Mutational analysis of a minibinder against the thioesterase YigI

The site on the bacterial medium/long-chain acyl-CoA thioesterase YigI poses a problem of mixed chemistry. Its strands and loops place arginine, lysine and glutamate beside alanine, valine and leucine, so a binder must cover nonpolar surface while accommodating the charges around it. All structures and binding outcomes here are computed predictions, not experimental measurements.

Target sequence: MATRAKRELAAVPAVRFFGMVPGARSEIRAEMRMPVKEAYVQEEGLVHGGIISALADTAAVYLLLPTLRAGERLVSIEFKVNFLNPARVGDGDLAALATMVKRGKTVGVVEVAVQQGDRLIAKGLFTYLVSPGG

Starting binder, 84 residues: GFTFEELADLLAKLKGVTLSEEDREEFLEEMEGYDRFYKSPAIEYPSEEAKRAAYLRDMAFYLRELLPDFTDEEYKILVDFLAQ

A model of the two together, with the target as the first chain:
Amino acid sequence: MATRAKRELAAVPAVRFFGMVPGARSEIRAEMRMPVKEAYVQEEGLVHGGIISALADTAAVYLLLPTLRAGERLVSIEFKVNFLNPARVGDGDLAALATMVKRGKTVGVVEVAVQQGDRLIAKGLFTYLVSPGG
Amino acid sequence: GFTFEELADLLAKLKGVTLSEEDREEFLEEMEGYDRFYKSPAIEYPSEEAKRAAYLRDMAFYLRELLPDFTDEEYKILVDFLAQ
């Protein structure tokens, strides 16, 4: 039985396009996983940093979605990602682990670490506006 | 400790139901995913005690999310079971 947040995220077209799979989560942490496809390669088997960043951004959204009141929406303001080690085709899935830094009334800040096996691939900080919807 | 099979048995007992084979297998798959999440090397803890405390807190939260119809009393039983 999947949670509502898992089902909602799994239905997002971009999440399906990249083959991202929502994993476990807690109140302050969430995991998104992504099998690495050849289509993600920039050069020499290395996964494109923008795609790694998309996975990390999605993990942060997965963490924040259950904190939204009815009608509220998330809008990305900015993120910064440092790429620490290469991610490679054939070295297993990528896993993005989001950790809540702060959930204010109108702003959410999340730190995300991306790993491949035991190797830390990237780390970044992601900031979102929580906007009242209509 | 405990196994996830034992946890599934406790859940069925608390609700007075028998889990279908499909529901039981889905639950076990979720718990295995949680175990991978918890064991991730990308997360560092200041001590083994802090790590265990985080594990128990996060597992309890995850179970509440998976099983939103549990009462506070049933939830306490789960938390005590997890802490063994």

The starting binder meets the target through helix 2, helix 3 and the loop between them. Each variant is made from, and compared with, the best design so far, called the parent. Residues belong to the binder unless marked as the target's.

1. F61Y changes a helix 3 ring lying against target Ser26 and Glu27, and E74Q changes a helix 4 residue with no stable target contact. By the model's reckoning, the variant binds about as well as the parent, which is retained. Tyr61 touches the same residues, suggesting that the added hydroxyl is tolerated.

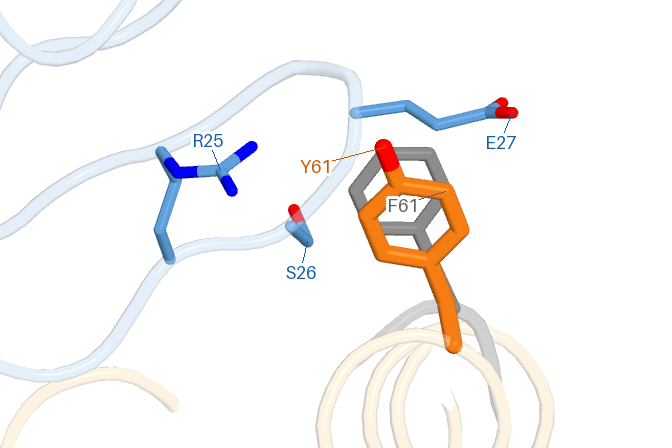
F61Y beside target Arg25, Ser26 and Glu27, with the old side chain gray, the new one orange and target residues blue. The close-ups each come from a single predicted structure, whose polar contacts are dashed; the text counts only contacts that most of the models share.

2. E26R reverses a helix 2 charge that has no lasting target partner, while A54L enlarges a helix 3 residue that grazes target Arg29. For this pair, the model expects binding to fall. No reliable bound arrangement emerges. Leucine may crowd target Arg29, or the new arginine may be repelled by basic target residues, but the effects cannot be separated.

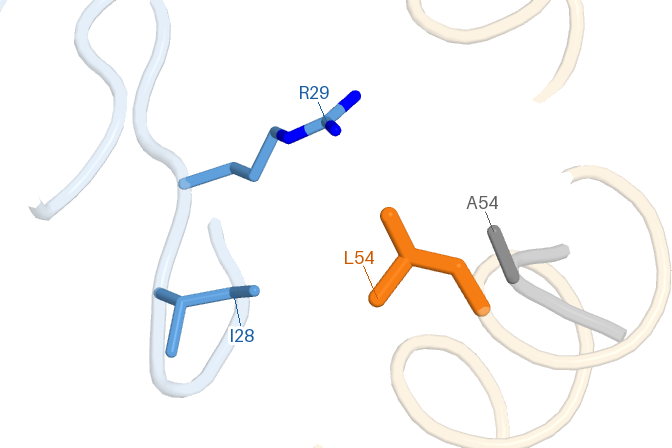
A54L with target Ile28 and Arg29.

3. P41D replaces a loop proline resting against target Gln115. With P41D in place, the binder is predicted to underperform the parent. Its placement becomes uncertain, perhaps because proline's rigid ring helps shape the loop for contact.

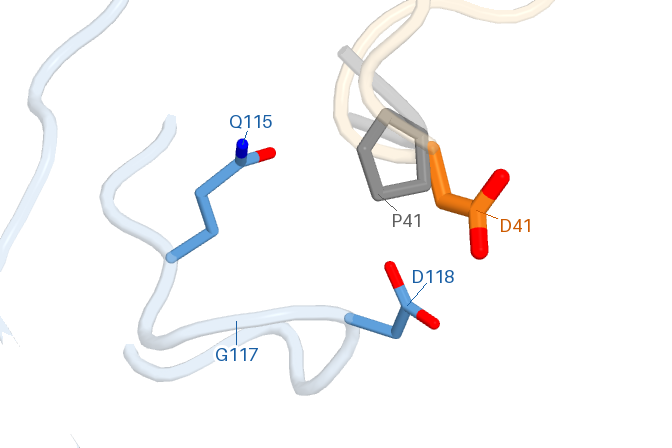
P41D, overlaid on the parent's pose, with target Gln115, Gly117 and Asp118.

4. Y34F removes the hydroxyl from a helix 2 ring touching target Ala24, and P46S alters a loop residue outside the interface. The model rates this variant a stronger binder than the parent, and both mutations are carried forward. Phe34 contacts target Arg25 as well as Ala24. Nearby, Glu26 forms a salt bridge with target Lys6, Glu29 forms one with target Arg33, and Glu30 meets target Gly23, although Ala42 no longer rests on target Gln115. A less polar ring may seat helix 2 better, but P46S could also contribute.

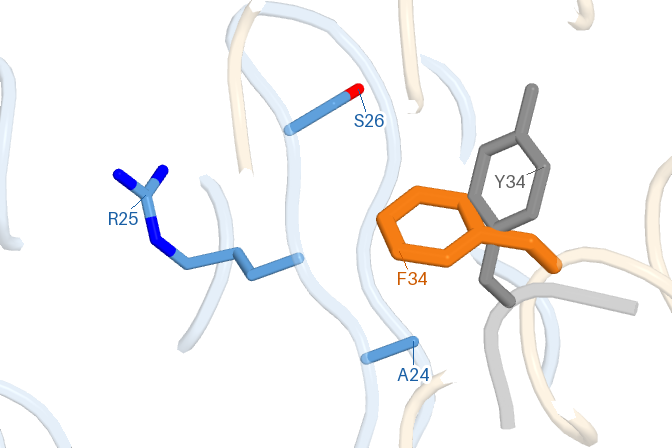
Y34F, with the old binder overlaid on the new pose, beside target Ala24, Arg25 and Ser26.

5. F37Y adds a hydroxyl to the helix 2 ring lying against target Arg29, Ala30, Glu31 and Leu97, and Y62L replaces a helix 3 residue that brushes target Arg25. Binding is expected to fall sharply. The model finds no dependable placement. Burying a hydroxyl without a partner could be costly, though the loss of Tyr62 may matter too.

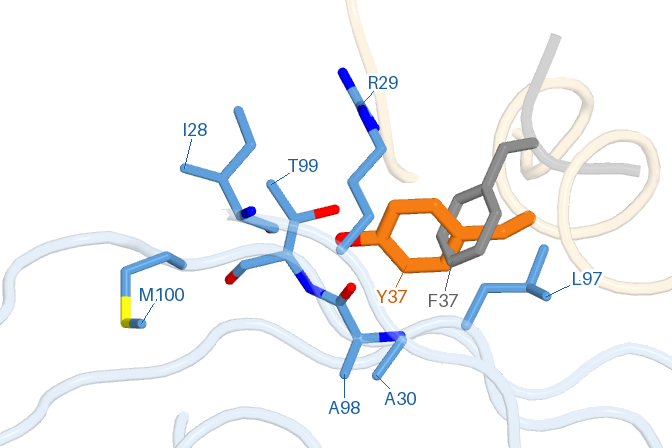
F37Y, overlaid on the parent's pose, with target Arg29, Ala30, Leu97 and Ala98.

6. E29Y replaces the helix 2 glutamate paired with target Arg33, and F61Y again changes the ring against target Ser26 and Glu27. With both in place, the binder is predicted to far outperform the parent, and it becomes the new parent. Tyr29 lies against target Val21 and Arg33 and hydrogen bonds with that arginine, including through backbone. Target Arg33 also gains a salt bridge with Glu32 and contact with Arg36, while Tyr61 keeps the old ring's contacts. Tyrosine plausibly suits position 29 by combining a broad nonpolar face with a polar tip, although neither mutation is tested alone.

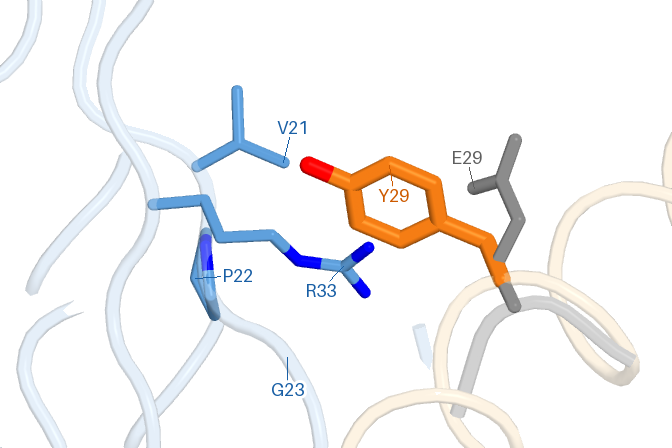
E29Y with target Val21, Pro22, Gly23 and Arg33.

7. K51R exchanges basic residues at a helix 3 position with no persistent target contact. By the model's reckoning, the variant binds more strongly than the parent, and the mutation is kept. Arg51 does not engage the target either, and Tyr29 loses a hydrogen bond to target Arg33, so the contacts do not explain the gain.

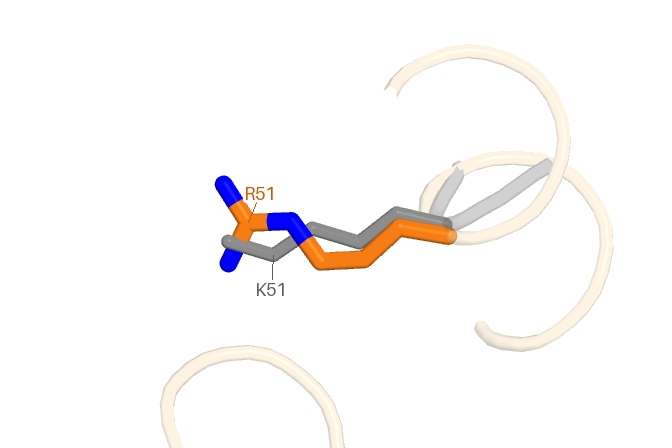
K51R, with no target residue close enough to draw.

8. D23M and E26Q remove negative charges from helix 2, where Asp23 has no regular target partner and Glu26 pairs with target Lys6. The model expects binding to drop steeply. Neither new residue holds a target contact. Arg36 now touches target Glu31 and Tyr62 touches target Arg25, but Asp58 loses its packing against target Arg29. The missing salt bridge is a plausible cause, with the share of D23M unknown.

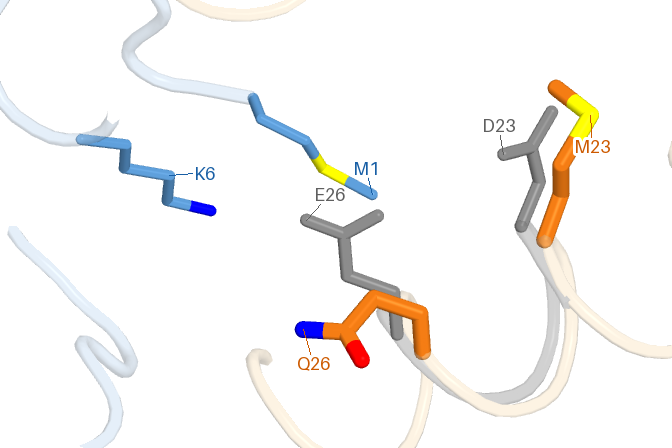
E26Q and D23M with target Met1 and Lys6.

9. E30K reverses the charge of a helix 2 residue that pairs with target Lys6, touches target Gly23 and shares a main-chain hydrogen bond with target Ala24. With E30K in place, the binder is predicted to underperform the parent. Lys30 retains only the glycine contact, and new contacts by Tyr29, Phe34 and Arg36 do not compensate. Attraction to target Lys6 has probably become repulsion.

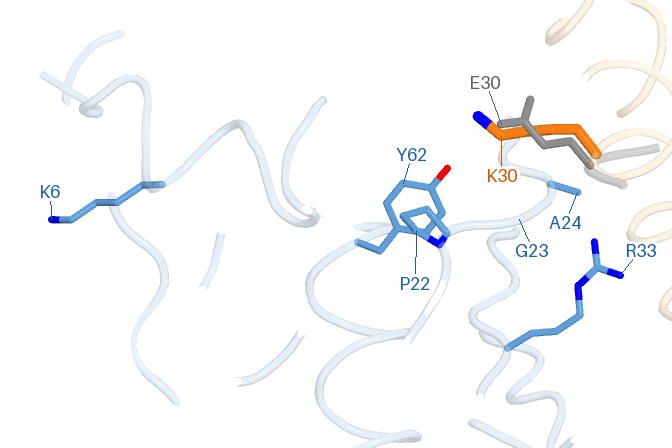
E30K with target Lys6, Pro22, Gly23 and Ala24.

10. F37L replaces the ring now seated against target Arg29, Ala30, Leu97 and Ala98, and L66F enlarges a helix 3 residue outside the interface. The model judges the variant a much weaker binder than the parent and cannot place it reliably. Leucine may fill the ring's space poorly, or Phe66 may disturb the binder's own packing.

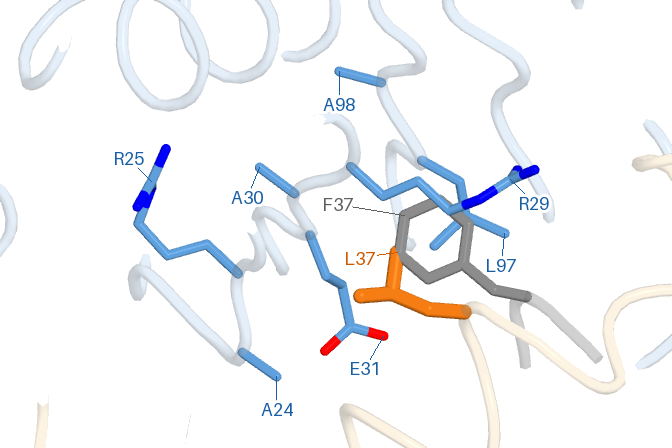
F37L with target Arg29, Ala30, Leu97 and Ala98.

11. T18E, in a loop, and R57N, in helix 3, change residues that make no sustained target contact. Predicted binding falls greatly. The new residues also stay off the target, but Glu30 loses its main-chain hydrogen bond to target Ala24. The contacts explain little, and an indirect effect of shape or added net negative charge is possible.

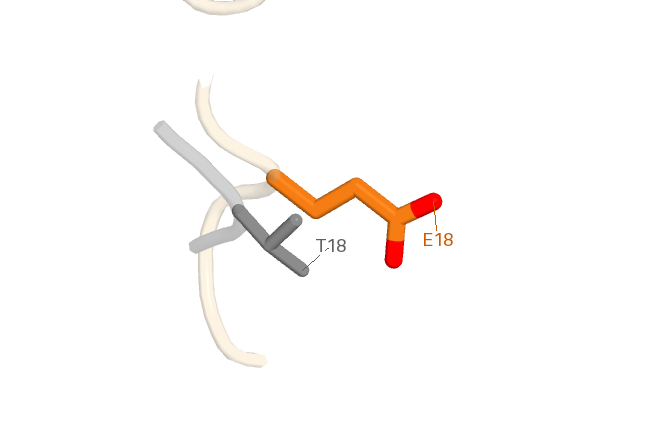
T18E, with no target residue near enough to show.

12. F37W enlarges the ring against target Arg29, Ala30, Leu97 and Ala98, while S40M replaces a loop serine hydrogen bonded to target Gln115. With these mutations, the binder is predicted to fall far short of the parent. Its bound position is unresolved. Tryptophan may be too bulky, and methionine lacks serine's hydroxyl, so either could be responsible.

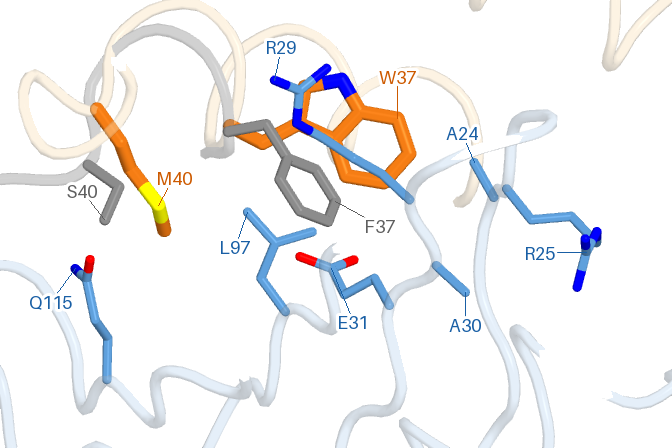
F37W and S40M with target Arg29, Ala30, Leu97 and Gln115.

13. Y61Q removes the ring covering target Ser26 and Glu27, and E65Q neutralizes a helix 3 residue with no stable target contact in this parent. By the model's reckoning, the variant is a far weaker binder. No trustworthy complex results. Since phenylalanine and tyrosine both serve at position 61, the aromatic surface may be what matters, though E65Q cannot be excluded.

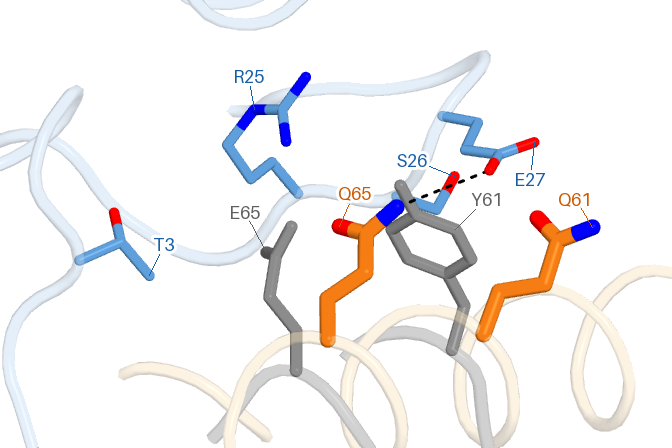
Y61Q and E65Q with target Thr3, Arg25, Ser26 and Glu27.

14. Y29I replaces the tyrosine that lies against target Val21 and Arg33 and makes a backbone hydrogen bond with the latter. For Y29I, the model expects binding to decline. Ile29 only grazes target Arg33, which also loses its salt bridge with Glu32 and its packing with Arg36. This single mutation suggests that the tyrosine both supplies contact and positions the arginine for its other partners.

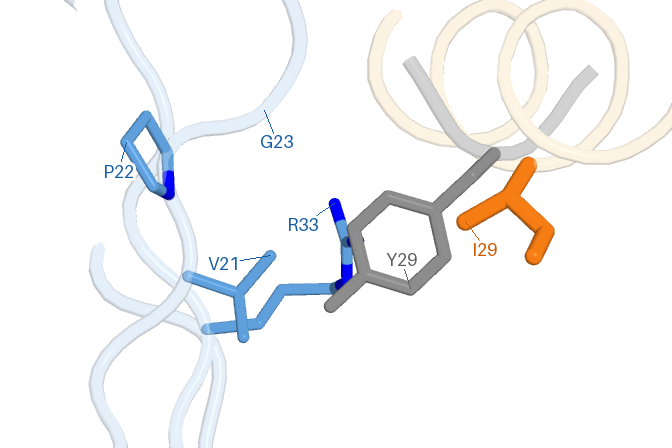
Y29I with target Val21, Pro22, Gly23 and Arg33.

15. E32V removes the helix 2 carboxylate paired with target Arg33. With valine there, the binder is predicted to trail the parent by a wide margin, and its placement is uncertain. The lost charge pair and valine's low helix propensity are both plausible causes.

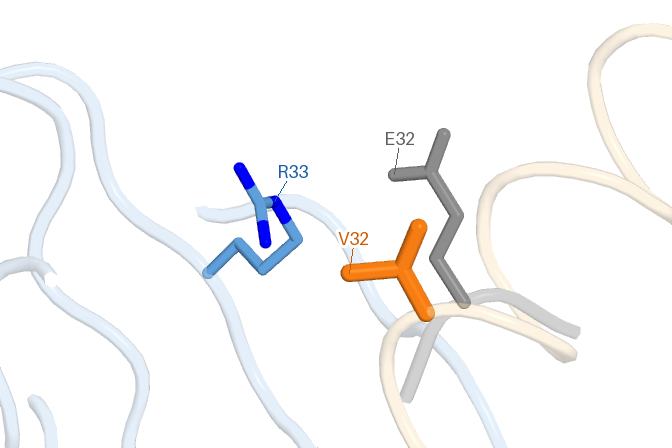
E32V with target Arg33.

16. F27W enlarges a helix 2 residue that has no consistent target contact. The model rates the variant a much weaker binder than the parent. Trp27 gains no such contact, while Glu26 parts from target Lys6, Tyr29 from target Val21 and Glu30 from target Gly23. Tyr29 instead hydrogen bonds to the backbone of target Pro22. The larger ring may shift helix 2 by altering packing within the binder.

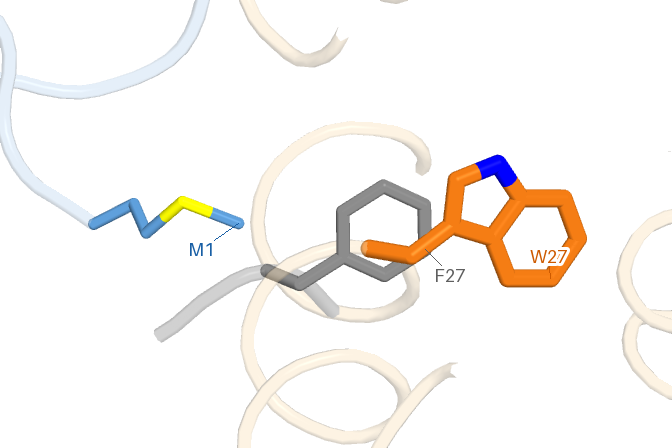
F27W with target Met1.

17. F37M substitutes a flexible chain for the ring against target Arg29, Ala30, Leu97 and Ala98. The model expects a large fall in binding. Met37 touches target Ala24, Arg29, Ala30 and Glu31, leaving target Leu97 and Ala98. Tyr29 and Ile43 gain contacts, but Glu30 loses its bond to target Ala24, Glu32 its pairing with target Arg33 and Phe34 its contact with target Arg25. This isolated change suggests that the flat phenyl ring sets the position of the whole helix.

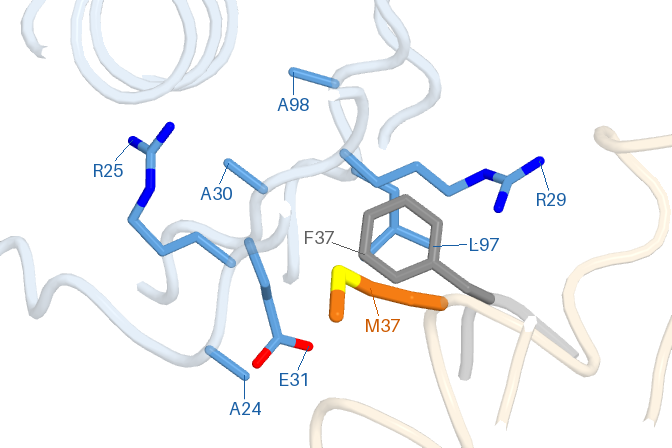
F37M with target Ala24, Arg29, Ala30, Glu31, Leu97 and Ala98.

18. E26A removes a salt bridge to target Lys6, and Y62H changes the residue that lightly touches target Arg25. With both in place, the binder is predicted to underperform the parent. Ala26 makes no lasting target contact, whereas His62 hydrogen bonds to the backbone of target Arg25. The new bond may be too little to offset the lost charge pair.

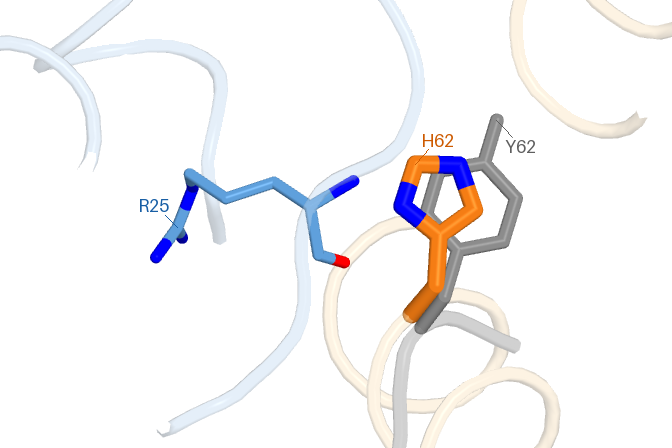
Y62H with target Arg25.

The best design is variant 7, which carries E29Y, Y34F, P46S, K51R and F61Y. It is predicted to bind far better than the starting design, and its interface is modelled with confidence.

Final sequence: GFTFEELADLLAKLKGVTLSEEDREEFLYEMEGFDRFYKSPAIEYSSEEARRAAYLRDMAYYLRELLPDFTDEEYKILVDFLAQ

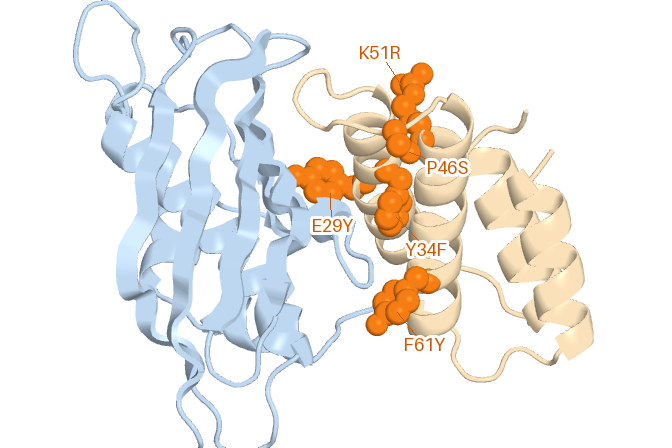
The final complex, with the target pale blue, the binder pale orange and side chains that differ from the start as orange spheres.

The predictions favor a binder that lays aromatic rings on this site and surrounds them with acidic residues. Position 37 calls for phenylalanine against target Arg29, Ala30, Leu97 and Ala98. Every variant replacing it fares far worse, although only methionine is tested alone. Tyrosine is preferred at 29, against target Val21 and Arg33. Phenylalanine fits at 34, against target Ala24 and Arg25, and either ring serves at 61, over target Ser26 and Glu27.

Around the rings, the favored design pairs Glu26 and Glu30 with target Lys6, and Glu32 with target Arg33. Asp58 and Tyr45 engage target Arg29, and Arg36 pairs with target Glu31, though these binder positions are never varied. In the loop, Ser40 hydrogen bonds to target Gln115, and proline is preferred to aspartate at 41. Arginine is preferred to lysine at 51 for reasons the contacts do not reveal. The predictions argue against removing or reversing the helix 2 charges that face the target, replacing the main interface rings with nonaromatic side chains, and assuming that a residue outside the interface, such as Phe27, can be enlarged freely.